# Designing a minibinder against ferrous iron transport protein A

The target is ferrous iron transport protein A from *Candidatus* Methanomassiliicoccus intestinalis.

Target sequence: MGDTMLLSMAESGENVEIKRISGKDETRRHLAGMGFIEGQRVTVISELAGGLILEIRGARIAIDRGMANRIVCE

Starting binder: NKLRKEIREFIEELKKLGVSDEFIKKVVELLKKLPEKKAKEFMELVREFLKLSKDGKYYAKLIWPKSEDGKGPYRFAIVLKPPEKQ

A model of the two together, with the target as the first chain:
């Protein structure tokens, strides 16, 4: 099964594994610094129109949907 | 107007929750630059994020990457961390 998806497509309660971050800009650097690196597992706590609330490495992070669209996971 | 009142009420909520003045200043700067729909979506996201963060003290960091072409995209992240011990 080809099960990759964008993080913005994940539903509340899902636990996903980061595969990569798209693009080569400052947004990628910030996301990597927050722990969005290949192999890292992330749990989606809530999804709202403005973005997602996540749990990663025991920390809570809110990101907008534009940033979530940069994150490929499975 | 109604948006300006909503923003004032939102800032008062942040102050009552003990959010740092530094974070509030950055939030105000961002809200001034967002279209009305995006500003409302941002405020709703922050309210939910802080509601879910019920455990003790914390600090919040707003990350707003600058655009490479000189225009600011509406991309941001908010990280909530436990307060640093002194």
């Amino acid at each position: 099964m080809g099960d990759t998806m964008l993080l913005s497509m994940a539903e509340s309660g899902e636990n996903v594994e980061i595969k990569r971050i798209s693009g080569k800009d400052e947004t990628r650097r910030h996301l990597a610094g927050m722990g969005f690196i290949e192999g890292q597992r992330v749990t989606v706590i809530s999804e709202l129109a403005g973005g997602l609330i996540l749990e990663i490495r025991g920390a809570r992070i809110a990101i907008d949907r534009g940033m979530a669209n940069r994150i490929v996971c499975e | 107007n109604k948006l300006r009142k909503e923003i004032r009420e939102f800032i008062e909520e942040l102050k009552k929750l003990g959010v740092s003045d530094e974070f509030i200043k950055k939030v105000v700067e961002l809200l001034k630059k967002l279209p009305e729909k995006k500003a409302k979506e941002f405020m709703e996201l922050v309210r939910e994020f802080l509601k879910l963060s019920k455990d003790g003290k914390y600090y919040a960091k707003l990350i707003w990457p600058k655009s490479e072409d000189g225009k600011g995209p509406y991309r941001f992240a908010i990280v909530l961390k436990p307060p640093e011990k002194q």

All structures and binding effects here come from calculation rather than experiment.

## Design 1: R4E + F76Y

Binder Arg4 has no steady target contact, while Phe76, on the second strand, packs against target Asp64 and hydrogen-bonds to it through the backbone. Predicted binding is essentially unchanged. Tyr76 keeps those interactions, as expected of main-chain bonds, though binder Arg75 loses its polar links. Only a favored design replaces the parent, so the starting binder stays.

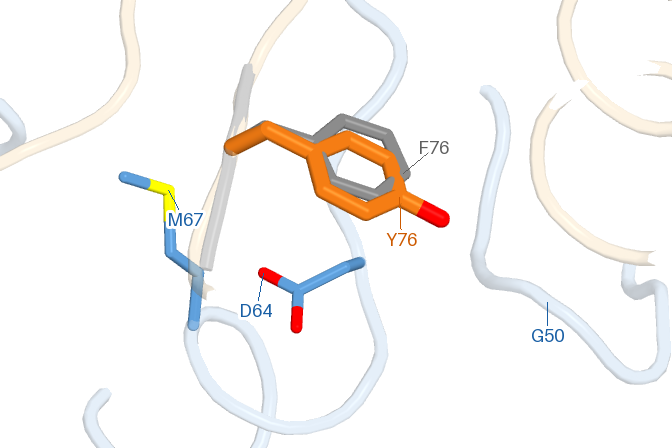
F76Y near target Asp64 and Met67, with the old side chain gray, the new one orange and target residues blue. Throughout, dashed lines are the polar contacts of just the one model drawn; the text counts only contacts that most of the models share.

## Design 2: E41S + F76M

Glu41, on the binder's third helix, rests on target Ala49, and Phe76 pairs with target Asp64. The calculation disfavors these edits. Ser41 only grazes target Gly50, and Met76 keeps the backbone pairing but has less hydrogen bonding to Asp64. Either loss could matter.

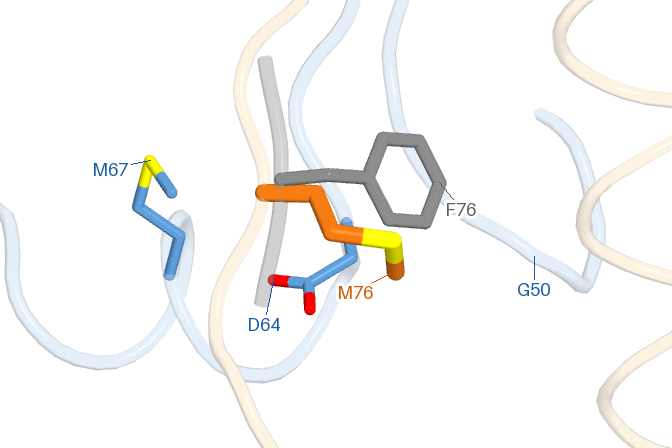
F76M near target Asp64 and Met67.

## Design 3: G72S + R75D + F76Y

Binder Gly72 makes no lasting contact, and Phe76 lies against target Asp64. Binder Arg75 salt-bridges to target Asp25, hydrogen-bonds to Thr27 and packs on Asp64, Gly66 and Met67, but sits near the positive Arg70.

This combination is predicted to strengthen binding and becomes the parent. Asp75 forms a salt bridge with Arg70, though it now has a like-charged neighbor in Asp64. Ser72 stays off the target and Tyr76 behaves like phenylalanine, so the charge reversal is a plausible, unisolated cause.

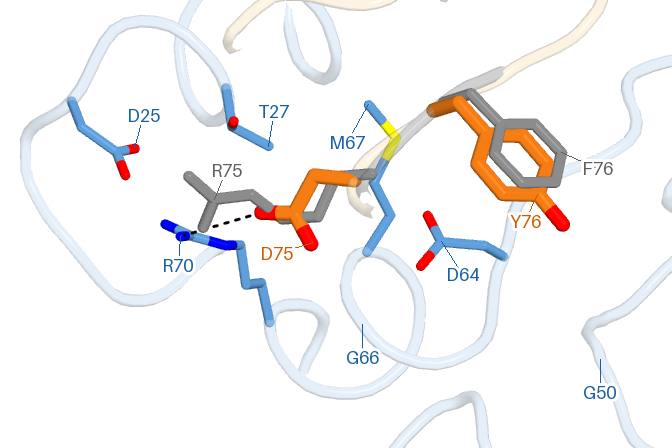
R75D + F76Y with target Asp25, Thr27, Asp64 and Arg70.

## Design 4: L45I + I63T + A77T

The binder's helical Leu45 covers target Gly51, Ile53 and Ala62. On its strands, Ile63 touches target His30 and Met34, and Ala77 meets target Met34, Ile63 and Met67. The edits are predicted to weaken binding. Ile45 moves toward target Leu48 and Gly50, Thr63 scarcely reaches His30, and Thr77 hydrogen-bonds to His30 but keeps only Met34 for packing. That bond apparently cannot repay the lost nonpolar contact.

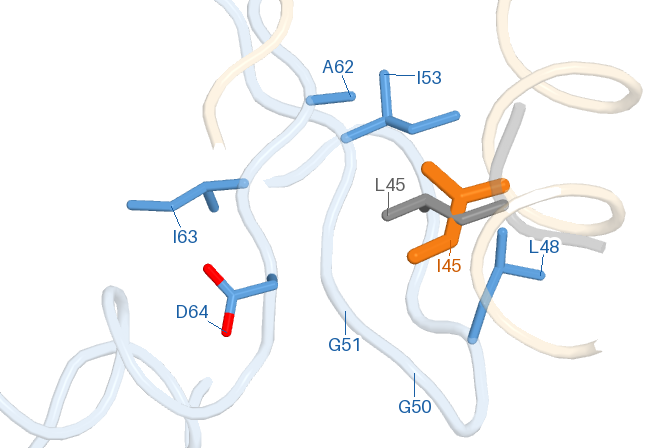
L45I among target Leu48, Gly50, Gly51, Ile53 and Ala62.

## Design 5: F49L + P65M

Binder Phe49 lies across target Ile53, Arg60, Ile61 and Ala62, and Pro65 contacts target Glu26, Thr27, His30 and Met67. The calculation finds little difference, and the parent stays. Leu49 reaches the same partners, while Met65 touches Thr27, Met67 and Arg70. Both edits may be neutral, or they may cancel.

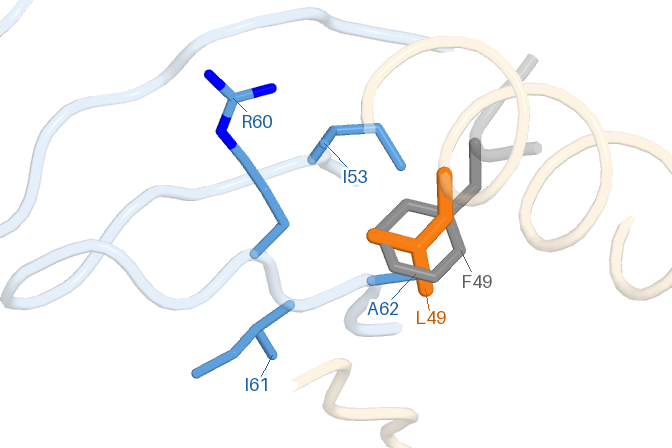
F49L against target Ile53, Arg60, Ile61 and Ala62.

## Design 6: L45I + K66P + K81R

Binder Leu45 sits on target Gly51, Ile53 and Ala62, Lys66 brushes target Thr27, and Lys81 has no steady partner. The design is disfavored by the calculation. Pro66 gains backbone hydrogen bonding to Thr27, but neighboring Pro65 lets go of Thr27 and His30, and Ile45 leaves Ile53 and Ala62. The lost packing probably outweighs the gain.

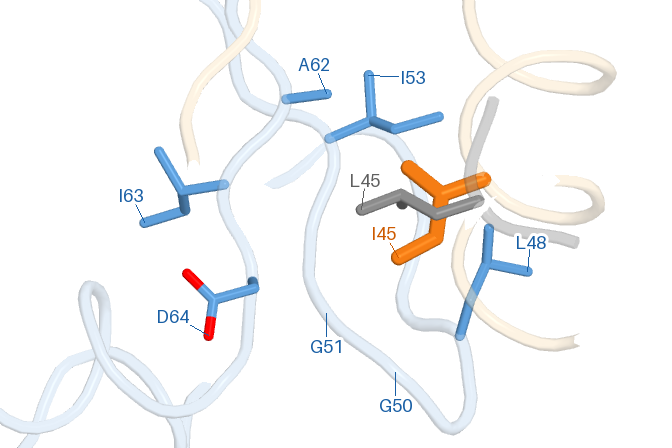
L45I near target Leu48, Gly51, Ile53 and Ala62.

## Design 7: E44Q + I63M + I78V

In the parent, Glu44 touches target Leu48, Ile63 touches target His30 and Met34, and Ile78 pairs its backbone with target Ala62. Predicted binding weakens sharply. The binder shifts, Gln44 and Val78 lose contact, and Met63 meets target Leu31 and Met34. Valine normally suits a strand, so the broken pairing may reflect the overall movement.

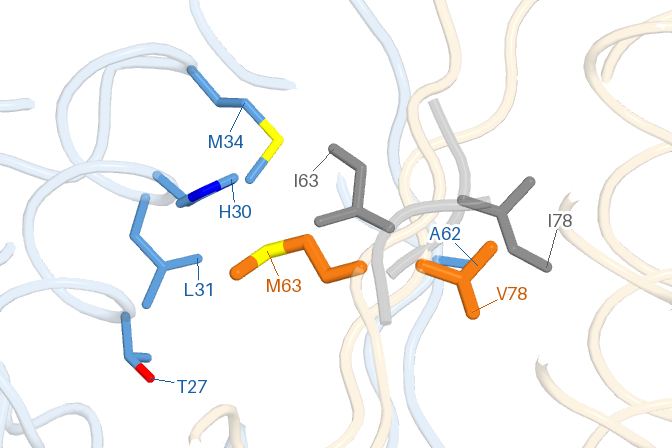
I63M + I78V with target His30, Leu31, Met34 and Ala62.

## Design 8: E48Q + K66V + V79F

Binder Glu48 packs against target Leu48 and Ile53, Lys66 skims target Thr27, and Val79 fits against target Met34 and Ile61. The calculation disfavors the result. In a displaced pose, Gln48 keeps only Leu48, and neither Val66 nor Phe79 holds a contact. A phenyl ring may be too large for the valine's site.

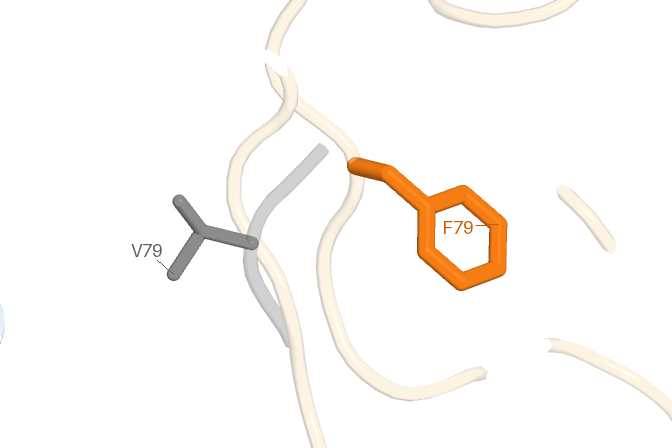
V79F, with the old binder superimposed on the new pose and no target residue near enough to draw.

## Design 9: P65K + Y76T + I78Y

Binder Pro65 lies on target Glu26, Thr27, His30 and Met67, while Tyr76 and Ile78 pair with target Asp64 and Ala62 respectively. These edits are strongly disfavored by the calculation. Lys65 gains a salt bridge to Glu26 but abandons the other partners, and Thr76 loses its backbone bonds, although Tyr78 stays paired. An exposed ion pair seems a poor substitute for packing and strand pairing.

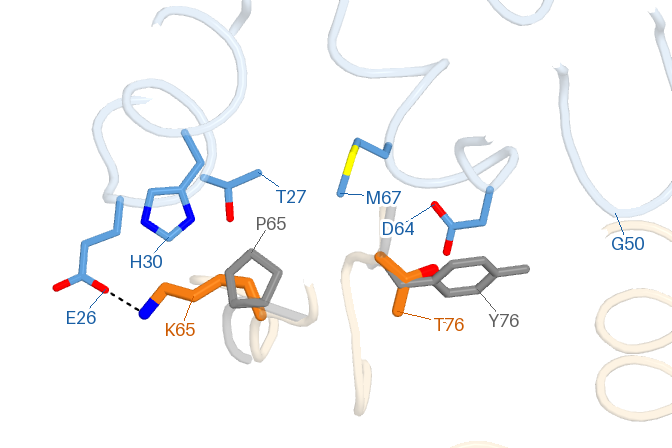
P65K + Y76T with target Glu26, Thr27, His30, Asp64 and Met67.

## Design 10: L45I + F49L + K71P

Binder Leu45 and Phe49 share target Ile53 and Ala62, while Lys71 has no steady contact. Binding is predicted to weaken. Ile45 keeps the leucine's partners and adds target Leu48 and Leu52, but Leu49 loses target Ile61 and Ala62, and Pro71 touches nothing. The smaller residue at 49 may cover the target strand less well in this setting.

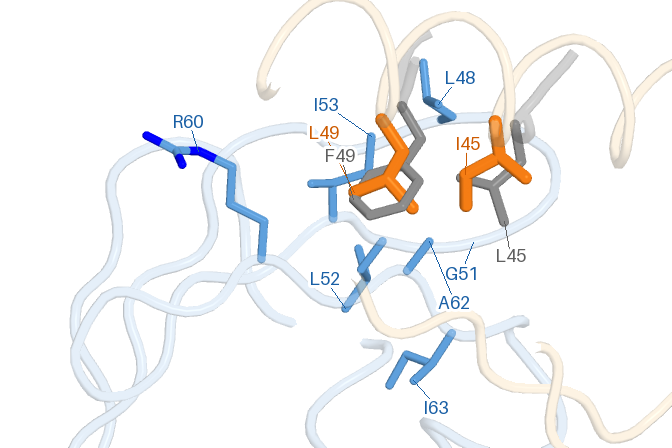
L45I + F49L over target Leu48, Ile53, Arg60 and Ala62.

## Design 11: F49V + L52I + A77P

Binder Phe49 spans target Ile53 and Arg60 through Ala62, Leu52 touches Ile53 and bonds through its backbone to Arg60, and Ala77 faces target Met34, Ile63 and Met67. Predicted binding is much weaker, and no reliable complex emerges. Contacts cannot be read, but β-branched residues suit helices poorly, and proline tends to disrupt a strand.

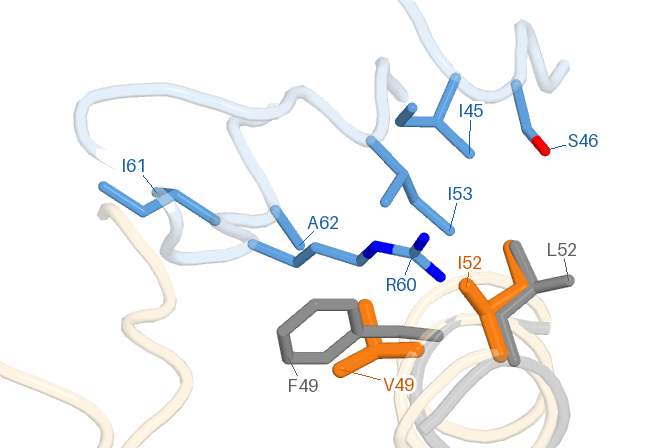
L52I + F49V near target Ile53, Arg60, Ile61 and Ala62.

## Design 12: L45I + F49L + A77T

Binder Leu45 and Phe49 both cover target Ile53 and Ala62, and Ala77 nestles among target Met34, Ile63 and Met67. The calculation favors the parent. The helix repacks as in design 10, and Thr77 again retains only Met34 for packing, suggesting that alanine fits this nonpolar spot better.

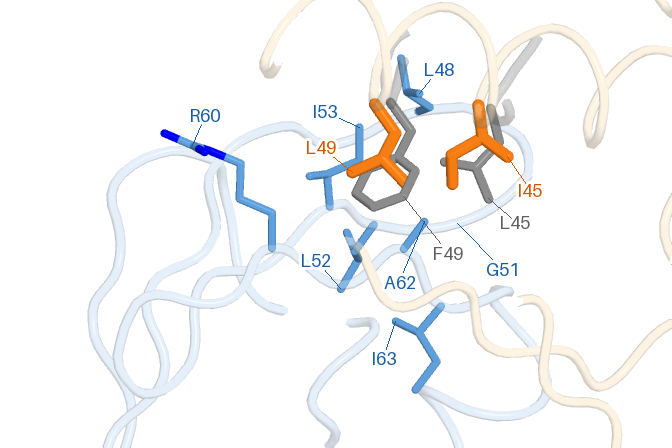
L45I + F49L beside target Gly51, Ile53, Arg60 and Ala62.

## Design 13: E48I + I78R

Binder Glu48 leans on target Leu48 and Ile53, and Ile78 is backbone-paired with target Ala62. The calculation heavily disfavors the pair and cannot place the binder with confidence. Arginine may support the strand less well, or isoleucine may disturb the helix, but there are no contacts to judge by.

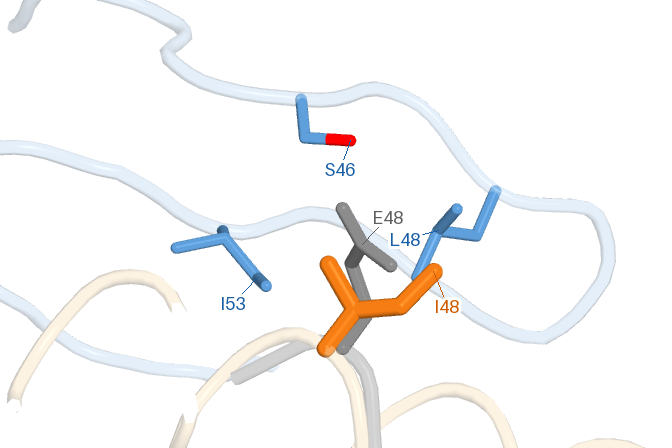
E48I near target Ser46, Leu48 and Ile53.

## Design 14: E48P + I63S + I78L

Here the binder gives up Glu48 on target Leu48 and Ile53, Ile63 on target His30 and Met34, and Ile78 opposite target Ala62. A large loss of binding is predicted, with the placement uncertain. Proline could kink the helix, and serine removes nonpolar surface.

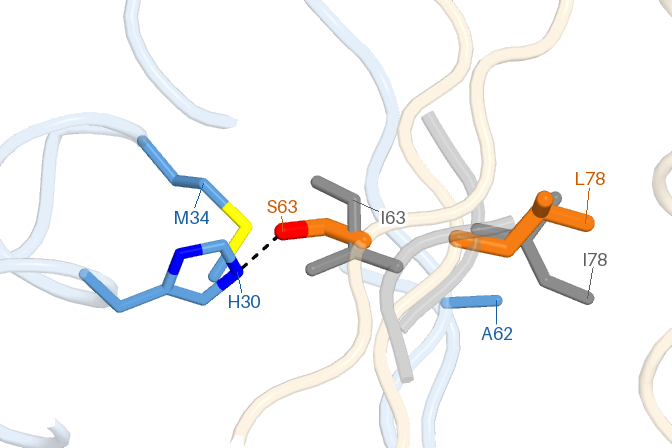
I78L + I63S near target His30, Met34 and Ala62.

## Design 15: L45I + E48Y + A77L

Binder Leu45 and Glu48 both contact target Ile53, while Ala77 sits against target Met34, Ile63 and Met67. The edits are predicted to weaken binding greatly. No dependable pose results, so crowding by the larger Tyr48 and Leu77 remains a conjecture.

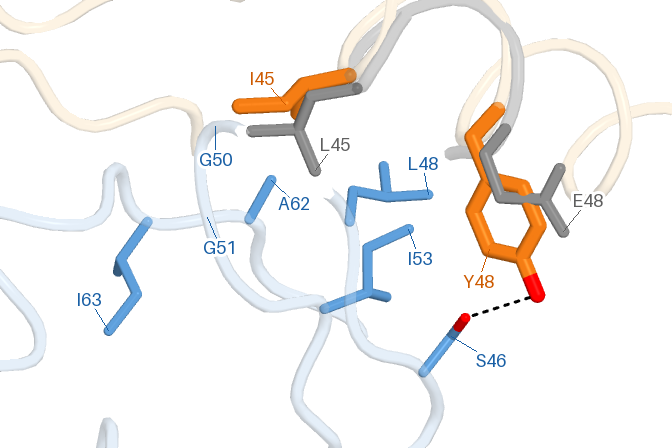
L45I + E48Y near target Leu48, Gly51, Ile53 and Ala62.

## Design 16: L45D + E48Q + L52R

Binder Leu45, Glu48 and Leu52 line one helical face, all touching target Ile53. This design is strongly disfavored by the calculation and has no trustworthy binding mode. Replacing the leucines with charged residues probably spoils the hydrophobic match, and Arg52 could repel target Arg60.

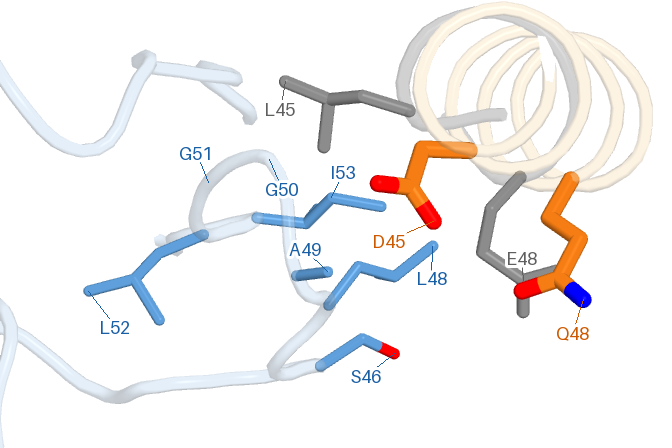
L45D + E48Q superimposed on the parent's pose, near target Leu48, Gly51 and Ile53.

## Design 17: K57R + P65M

Binder Lys57 is a loop residue without steady contact, and Pro65 touches target Glu26, Thr27, His30 and Met67. The edits are predicted to strengthen binding greatly, and both pass into the new parent.

Met65 packs on Thr27, His30 and Met67, while Arg57 stays off the target. Nearby, binder Glu68 now lies against target Gly23 and Lys24 and hydrogen-bonds to the Lys24 backbone. Flexible methionine may let this loop settle onto the target. Yet P65M brought no net gain alongside F49L in design 5, so F49L may have masked it, or Arg57 may help indirectly.

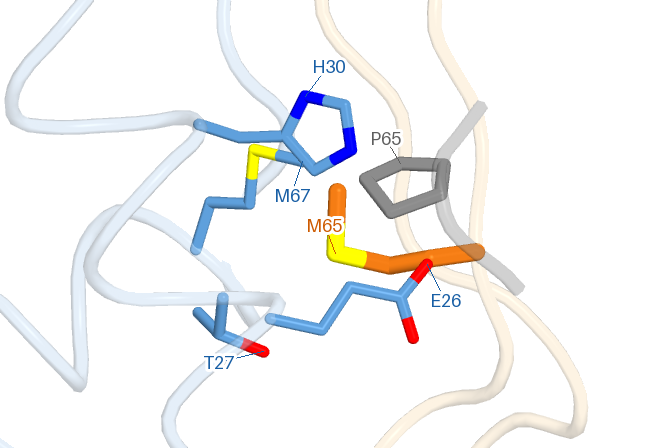
P65M with target Glu26, Thr27, His30 and Met67.

## Design 18: E36P + L45I + E68D

Binder Glu36 is off the interface, and Leu45 covers target Gly51, Ile53 and Ala62. Glu68 packs on target Gly23 and Lys24, hydrogen-bonding to the Lys24 backbone and Thr27. Weaker binding is predicted. Asp68 keeps those bonds but trades Gly23 for target Arg70, Ile45 slips toward target Leu48 and Gly50, and Pro36 makes no contact. Every design containing L45I has been disfavored, which suggests leucine fits better, although the edit never comes alone.

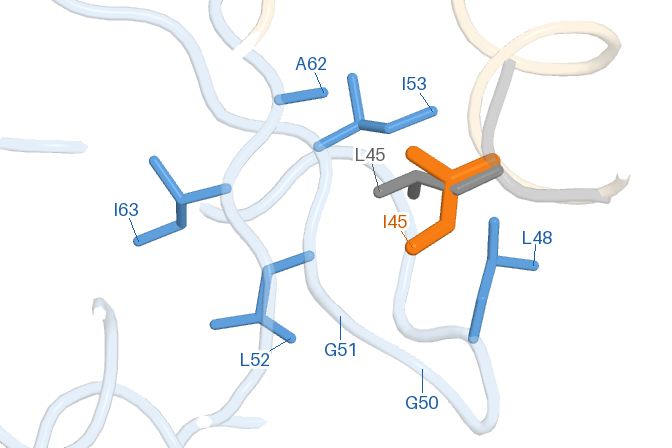
L45I with target Leu48, Gly50, Ile53 and Ala62.

## Design 19: A60L + E68D

Binder Ala60 has no steady target partner, while Glu68 engages target Gly23, Lys24 and Thr27. The calculation disfavors these edits. Leu60 stays off the target, Asp68 keeps the glutamate's interactions and adds target Arg70, and binder Leu80 pairs with target Arg60. The contacts do not explain the loss.

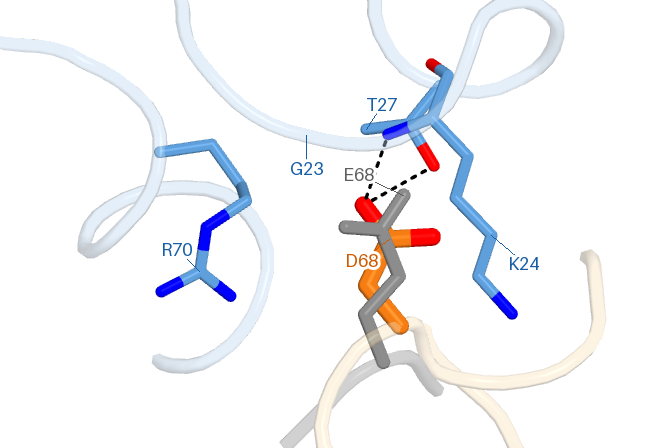
E68D with target Gly23, Lys24, Thr27 and Arg70.

## What this target wants

The best binder is design 17, which carries K57R + P65M + G72S + R75D + F76Y. It has a confidently modelled interface and is predicted to bind far more strongly than the start.

Final binder: NKLRKEIREFIEELKKLGVSDEFIKKVVELLKKLPEKKAKEFMELVREFLKLSKDGRYYAKLIWMKSEDGKSPYDYAIVLKPPEKQ

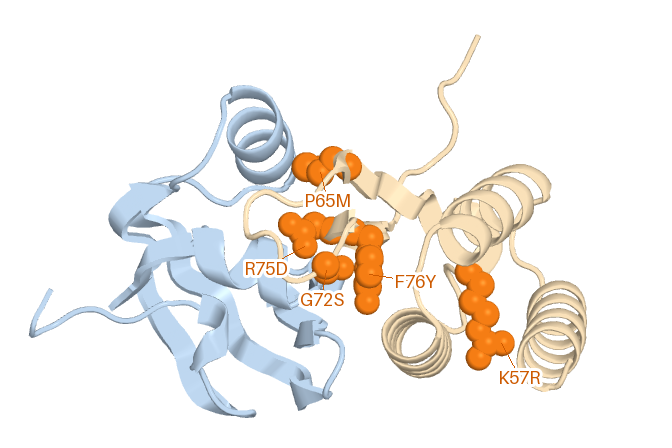
The final complex, with the target pale blue, the binder pale orange and side chains that differ from the start as orange spheres.

The predictions favor a binder strand paired with target Ala62 and Asp64, with an aromatic residue at binder position 76 and isoleucine at 78. Compact Ala77 and Val79 face the nonpolar patch around target Met34. On the binder's helix, Leu45, Phe49 and Leu52 cover target Ile53 and its surroundings, with Glu48 alongside.

Against the target's Thr27 and His30, the favored binder has nonpolar Ile63 and Met65, plus Glu68 hydrogen-bonding to Thr27 and the Lys24 backbone. Aspartate at binder position 75 belongs to a favored combination, though the final model shows it packing on target Asp64, Gly66 and Met67 without the Arg70 salt bridge.

Since the edits come in groups, individual preferences are inferences. The predictions argue against charge or β-branching at the binder's helical leucines, bulk at 77 and 79, proline within the contacting helix or paired strand, and polar contacts gained at the expense of packing.